# Minibinder variants against an alphaproteobacterial HPt domain

The target was an HPt domain-containing protein from Alphaproteobacteria.

Target sequence: MTAACLIDLDHLDLYVAGDDALRDEILGIFETQAEMWAGLLDPSAEDAAWRDAAHALKGAARGVGAWQLGELCARAETLVGLARRREERAQLLEELRRTGRETIAEIRRLRDAA

Starting binder: MTIEEKILRIIKEAPPEERGLFFALLMAMRGPADSPERPRLLGRTTARLRRARTEEEIERIIEEAKAEWDRLAQ

Predicted complex (target, then binder):
Amino acid sequence: MTAACLIDLDHLDLYVAGDDALRDEILGIFETQAEMWAGLLDPSAEDAAWRDAAHALKGAARGVGAWQLGELCARAETLVGLARRREERAQLLEELRRTGRETIAEIRRLRDAA
Amino acid sequence: MTIEEKILRIIKEAPPEERGLFFALLMAMRGPADSPERPRLLGRTTARLRRARTEEEIERIIEEAKAEWDRLAQ
């Protein structure tokens, strides 16, 4: 398991236009809130609530360049209307939380090195 | 400019389909207390931002979302 594809700082730089302080603050916001956002994913929720939570986390992850996390959220978004959606949601959420922790750990290393 | 003001500018300048990427981060700065209603607000507001045609409309949508976000705090 490598950190190489966990966060794409070049993508974030497109939005912050070389403002290193803005980049650091955006990464800090994401670090602080990502676990809380993932906590809003409830495998037993109605389809709309599940989809909206996955969509919100997907947006935040893609905004900061966390592509792997964003892809897991996009997969989560599709887990609606299925007979076994709770089991599939729970399995994906486990992977999503693991990837989120790895992403946050990489963000912390990048911020500490600065 | 404050960090919040810079993020708001990013939202206003982004293509419509990308506005929601930073909106969730902007709301997180206001008060991240858990609420089951917050994902619904984020989804609704992202859809409204995608349809917005002016910066003034974007500002109004975000101000309404800020107020509702605060009301949903524990």
């Amino acid at each position: 398991m490598t950190a190489a594809c966990l966060i794409d700082l070049d993508h974030l730089d497109l939005y912050v236009a070389g403002d290193d302080a803005l980049r650091d603050e955006i990464l800090g916001i994401f670090e602080t809130q990502a676990e809380m956002w993932a906590g809003l994913l409830d495998p037993s929720a109605e389809d709309a609530a599940w989809r909206d939570a996955a969509h919100a986390l997907k947006g935040a992850a893609r905004g900061v360049g966390a592509w792997q996390l964003g892809e897991l959220c996009a997969r989560a978004e599709t887990l609606v209307g299925l007979a076994r959606r709770r089991e599939e949601r729970a399995q994906l959420l486990e992977e999503l939380r693991r990837t989120g922790r790895e992403t946050i750990a990489e963000i912390r290393r990048l911020r500490d090195a600065a | 400019m404050t960090i919040e003001e810079k993020i708001l500018r990013i939202i206003k300048e982004a293509p419509p389909e990308e506005r929601g990427l930073f909106f969730a981060l902007l709301m997180a700065m206001r008060g991240p207390a858990d609420s089951p209603e917050r994902p619904r607000l984020l989804g609704r507001t992202t859809a409204r931002l995608r349809r917005a045609r002016t910066e003034e409309e974007i500002e109004r949508i975000i101000e309404e979302a800020k107020a509702e976000w605060d009301r949903l705090a524990q």

All structures and effects on binding described here were computed, and none was measured in an experiment.

## Charged contacts at target Y15 and D19

The first mutation, E18K, reversed the charge of a glutamate on binder helix 2 that hydrogen-bonded to target Y15. Set against the starting design, the variant was predicted to bind less well. It could not be placed reliably on the target, so its contacts offered no explanation, though lysine cannot accept a hydrogen bond as glutamate does.

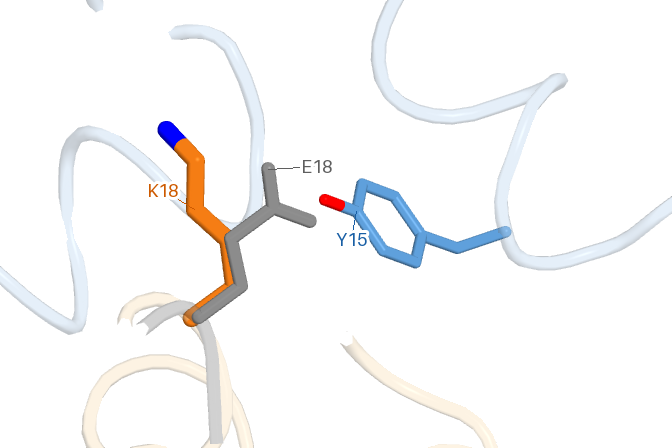
E18K beside target Y15, with the variant laid onto the earlier design's pose, the old side chain in gray, the new one in orange and the target residue in blue. In every panel, a dashed line is a polar contact in that particular model; some don't hold up in repeat predictions, and the text doesn't count them.

K6I replaced a lysine on binder helix 1 that formed a salt bridge with D19, in a target loop, and lay against target L22. When binding was modelled, the result was a loss relative to the starting design. This pose was also uncertain, but the likely cost was the salt bridge, which isoleucine cannot make.

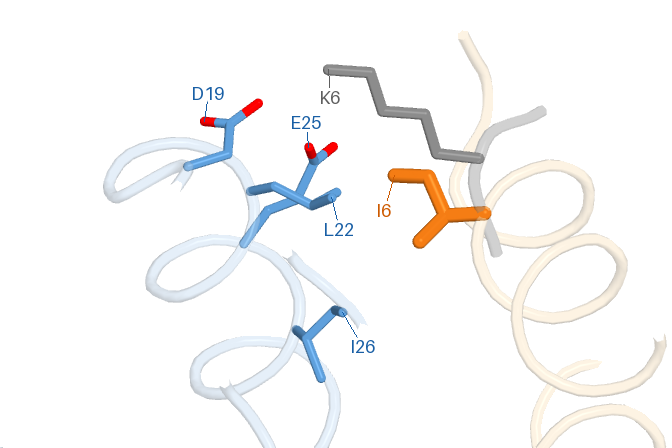
K6I with target D19, L22, E25 and I26.

## Around target W37 and H55

A24Q on helix 2 and R50E on helix 3 came together. Binder A24 had only grazed target W37, and binder R50 made similarly faint contact with target H55. For the pair, predicted binding was higher, and this variant became the best design so far.

Binder Q24 hydrogen-bonded to target W37 and to the backbone of A56, against which it also packed. Binder E50 lay against target H55 and hydrogen-bonded to it, while binder L42 lost touch with W37. The new polar contacts plausibly explained the gain, but this variant alone could not divide the credit between the mutations.

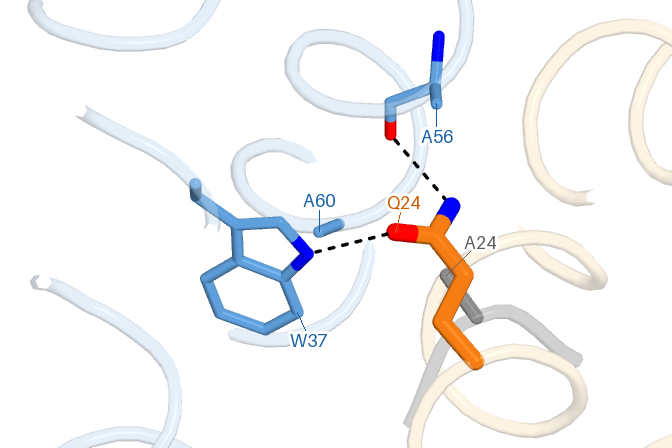
A24Q with target W37, A56 and A60.

## The binding face of helix 2

E18R put arginine in place of the binder glutamate, which now hydrogen-bonded to target H11 and Y15 and rested against the tyrosine. Compared with the best design so far, its computed binding was inferior. R18 still touched Y15 but made no hydrogen bond to the target, suggesting that this site wanted an acceptor, which arginine lacks.

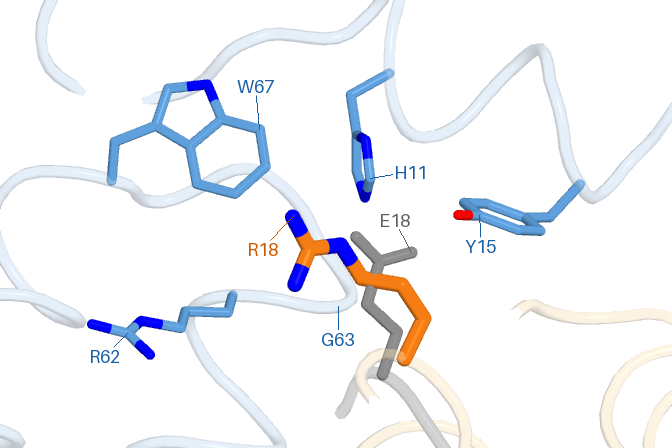
E18R with target H11, Y15, R62, G63 and W67.

A28S added a hydroxyl to a binder alanine that sat against target Q33. The binding prediction came out about level with the best design so far, and alanine was kept. S28 only brushed target I29. Elsewhere, binder Q24, P39 and L42 gained packing against target W37, while binder K6 lost its contact with target L22. Either these shifts offset one another or they mattered little.

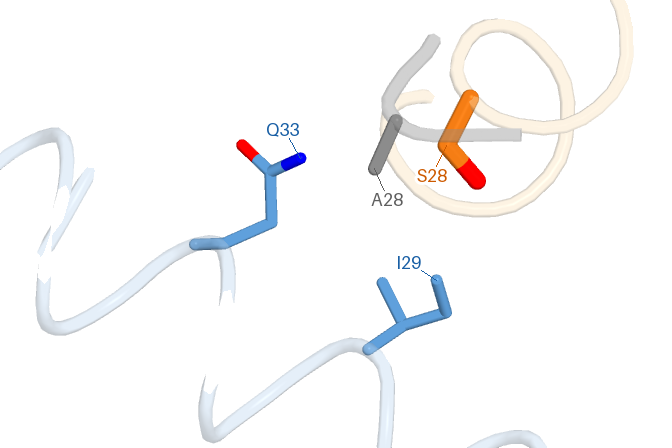
A28S with target I29 and Q33.

E18L exchanged the binder's hydrogen-bonding partner for target H11 and Y15 for a hydrocarbon of similar size. For E18L, predicted binding was lower. The leucine lay against target H11, Y15 and G63, and binder P39 and L42 picked up contact with target W37. That packing apparently did not make up for the lost hydrogen bonds.

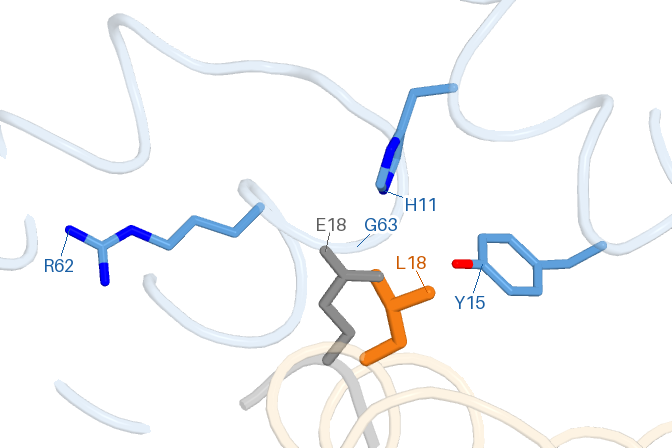
E18L with target H11, Y15, R62 and G63.

A14L and L21F enlarged two binder side chains at once. A14, in the loop before helix 2, touched target Y15, and L21 nestled against target A60, G63 and V64. Set against the best design so far, the variant proved weaker in modelled binding, and neither mutation was kept. L14 still touched Y15, and F21 retained the leucine's partners while adding target I26. The contacts did not explain the loss, and neither mutation could be blamed separately.

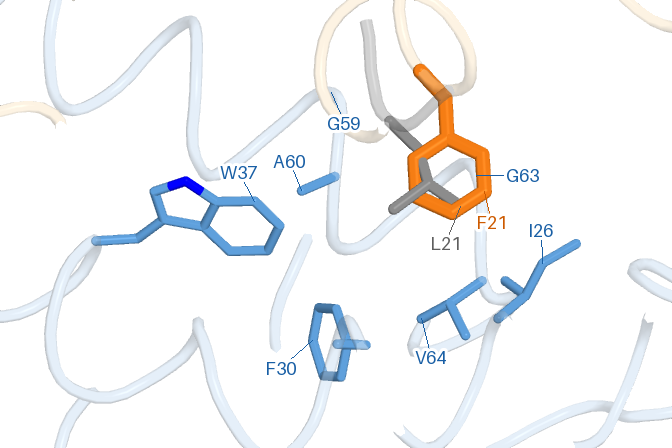
L21F with target I26, F30, W37, G59, A60, G63 and V64.

F22I removed a binder aromatic ring that leaned on target Y15. Here predicted binding was far lower, and no dependable pose emerged. A shorter, β-branched side chain may have been unable to reproduce the ring's packing against the tyrosine.

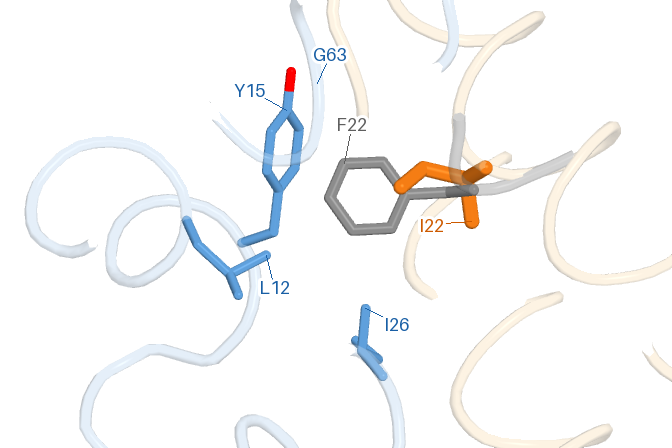
F22I with target L12, Y15, I26 and G63.

## Helix 3 against target W37, D52 and H55

G43L introduced a side chain where the binder's glycine had scarcely reached target D52 and A56. When binding was computed, the result was a gain over the best design so far, and L43 was carried forward. The leucine settled against target W37, although binder I3 lost contact with target E25 and binder L21 with target V64. Covering the indole with a nonpolar group was the likely benefit, and leucine may also have steadied the helix better than glycine.

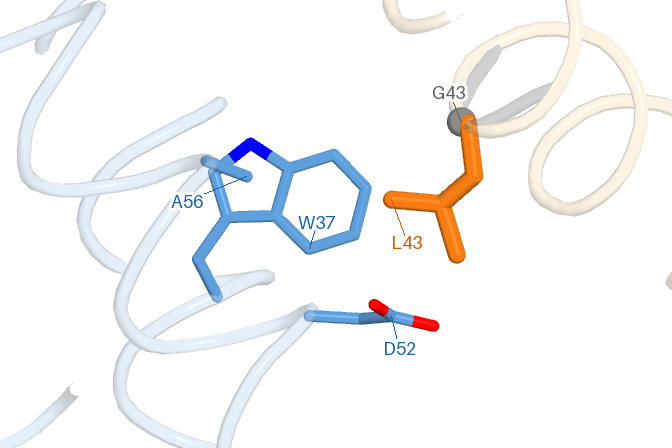
G43L with target W37, D52 and A56, with the old binder laid onto the new pose.

E50F put an aromatic ring in place of the binder glutamate that touched and hydrogen-bonded to target H55. Against the best design so far, its predicted binding was far inferior. F50 still lay on the histidine but could not hydrogen-bond to it, which suggested that H55 needed a polar partner and that packing alone was a poor substitute.

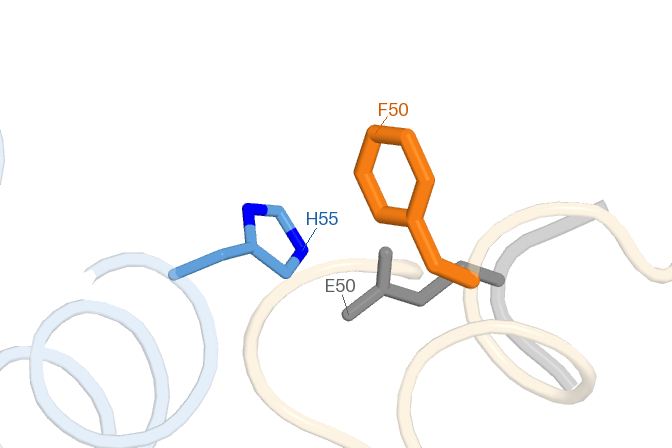
E50F with target H55.

## The polar patch at target H11, Y15 and R62

E18Q removed the charge while preserving the shape of binder E18, which at this stage hydrogen-bonded to target H11 and Y15 and packed against R62 and G63. Modelling its binding gave a loss relative to the best design so far. Q18 held on to the packing and the bond to Y15, but not the bond to H11. That bond, or the negative charge near R62, probably contributed in this background.

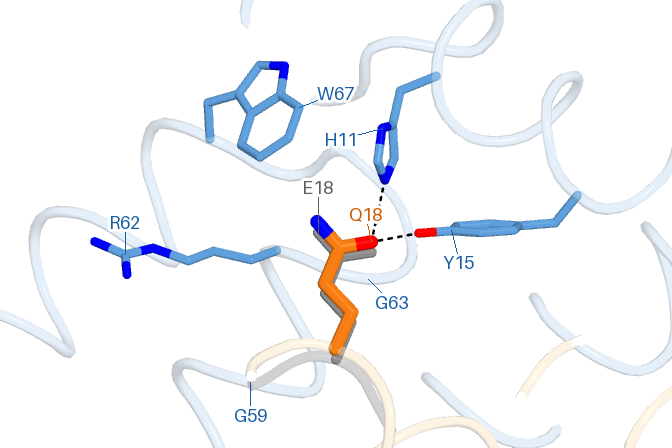
E18Q with target H11, Y15, G59, R62, G63 and W67.

## The target helix from E25 to W37

P39I replaced a proline early in binder helix 3 that was only marginally in contact with target M36. For P39I, expected binding was higher, and the variant became the best design so far. I39 packed against target M36 and W37, and binder L43 now reached target D52 as well. The isoleucine seemed to extend the nonpolar cover that L43, a helical turn away, gave to W37.

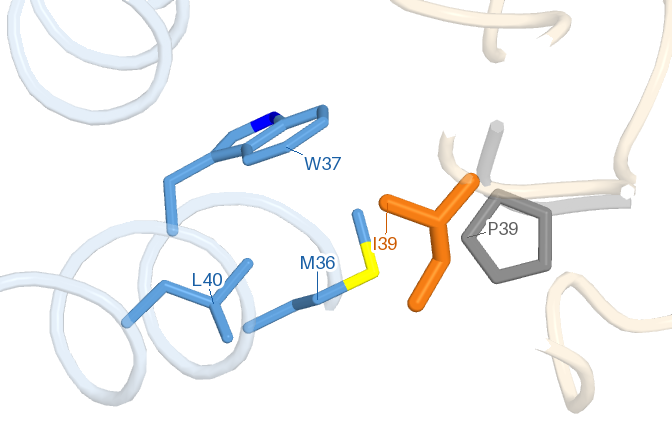
P39I with target M36, W37 and L40.

Q24A restored the binder's original alanine, removing a glutamine that lay against target Q33 and W37 and hydrogen-bonded to the tryptophan. Set against the best design so far, the variant was superior in predicted binding, and the reversion was carried forward.

A24 sat against target I29 and Q33. Binder L21 also gained contact with I29, and binder I3 with target L22 and E25. With I39 and L43 now covering W37, the glutamine may have become superfluous, and a smaller residue may have let the binder seat more closely. The result also hinted that R50E had driven the earlier paired gain, though the background had since changed.

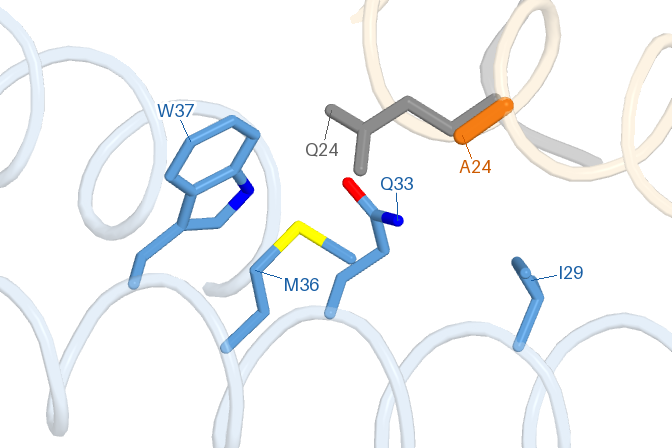
Q24A with target I29, Q33, M36 and W37.

M29R changed a methionine on binder helix 2 that by then had no consistent contact with the target. The computed result for binding was near parity with the best design so far, so methionine stayed. R29 formed a salt bridge with target E25, and binder F22 gained contact with target G63. The ion pair may have done little more than repay the cost of taking its charges out of water.

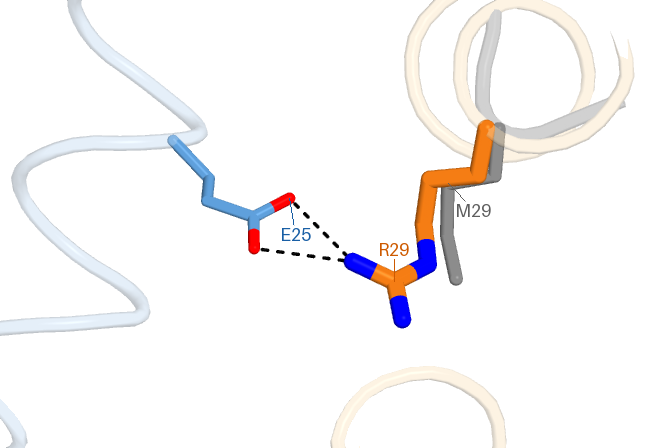
M29R with target E25.

## The target histidines H11 and H55

E18Q was tried again, now in the binder carrying I39 and A24, where E18 still hydrogen-bonded to target H11 and Y15 and lay against R62 and G63. This time predicted binding was roughly steady, and glutamate was retained. As before, Q18 lost the bond to H11 and kept the rest, so these contacts did not explain the different outcomes. Glutamine was the only replacement tried here that could accept a hydrogen bond, which may be why it was tolerated in at least one background.

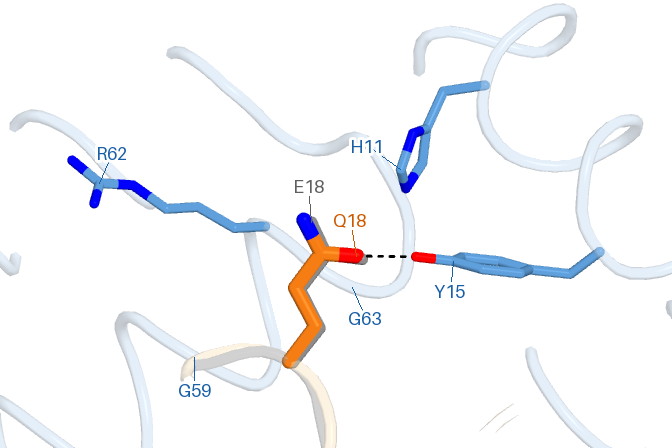
E18Q with target H11, Y15, G59, R62 and G63.

E50R brought back the starting arginine in place of the binder glutamate that rested on target H55 and hydrogen-bonded to it. Compared with the best design so far, modelled binding was far weaker. R50 touched H55 without the hydrogen bond, and binder L21 lost contact with target I29. This reversion isolated the value of E50. Since arginine and phenylalanine each kept contact with H55 and each fared badly, the carboxylate's interaction with the histidine was probably what counted.

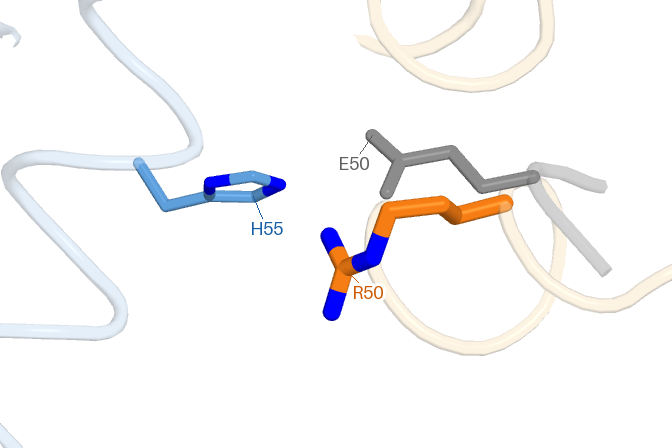
E50R with target H55.

## The nonpolar patch at target I26 and I29

L25H placed a polar ring on binder helix 2, where leucine had packed against target E25, I26 and I29. When binding was predicted, the result was a loss relative to the best design so far. H25 kept those neighbors and added a hydrogen bond to target E25, but binder L21 and A24 lost contact with I29. Histidine probably suited the isoleucines less well and disturbed the packing around them.

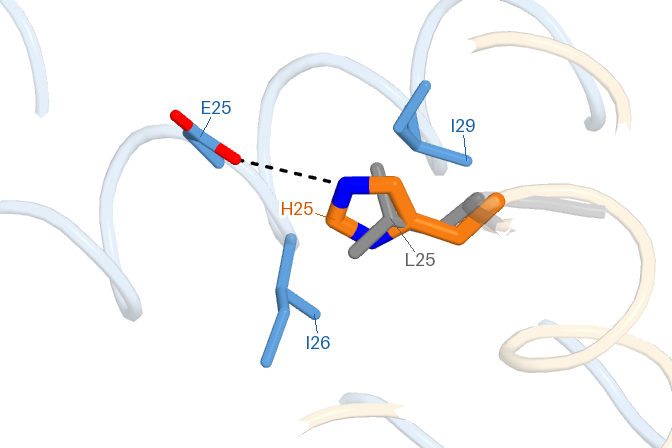
L25H with target E25, I26 and I29.

## The interface as a whole

The best design overall was the one produced by Q24A, which differed from the start by P39I, G43L and R50E. It was predicted to bind far better than the starting design, and its interface was modelled with confidence.

Final binder: MTIEEKILRIIKEAPPEERGLFFALLMAMRGPADSPERIRLLLRTTARLERARTEEEIERIIEEAKAEWDRLAQ

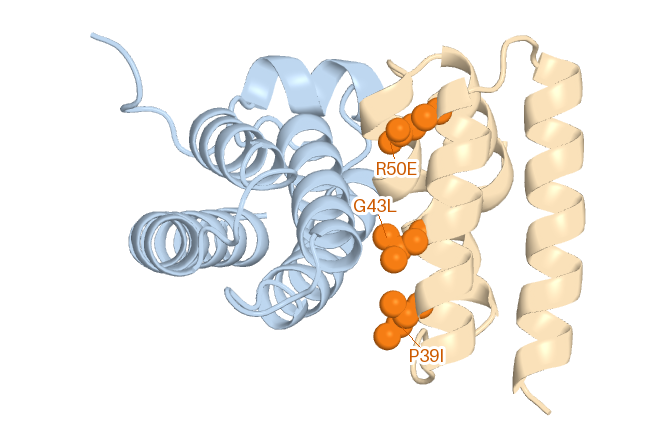
The whole final complex, with the target in pale blue, the binder in pale orange and the side chains that differ from the start as orange spheres.

The predictions favored a binder with a nonpolar center and specific polar contacts around it. On helix 2, binder L21, F22 and L25 together covered target Y15, I26, I29, F30, A60 and G63, with a small alanine preferred at position 24 in the final setting. On helix 3, sizable aliphatic side chains at 39 and 43 joined L42 over target W37, with I39 also reaching M36.

Among the polar contacts, the strongest predicted preference was for glutamate at binder position 50, facing target H55. Glutamate was also the most dependable choice at 18, facing target H11 and Y15, and lysine was favored at 6, facing target D19. Binder E17 paired with target R62 in the final model but was never varied.

The predictions argued against arginine or phenylalanine at binder position 50, positive or purely nonpolar residues at 18, isoleucine at 6 or 22, histidine at 25, and enlarging 14 and 21 together. An added salt bridge or hydrogen bond to target E25 brought no predicted gain, whereas covering W37 and giving H55 a carboxylate partner did.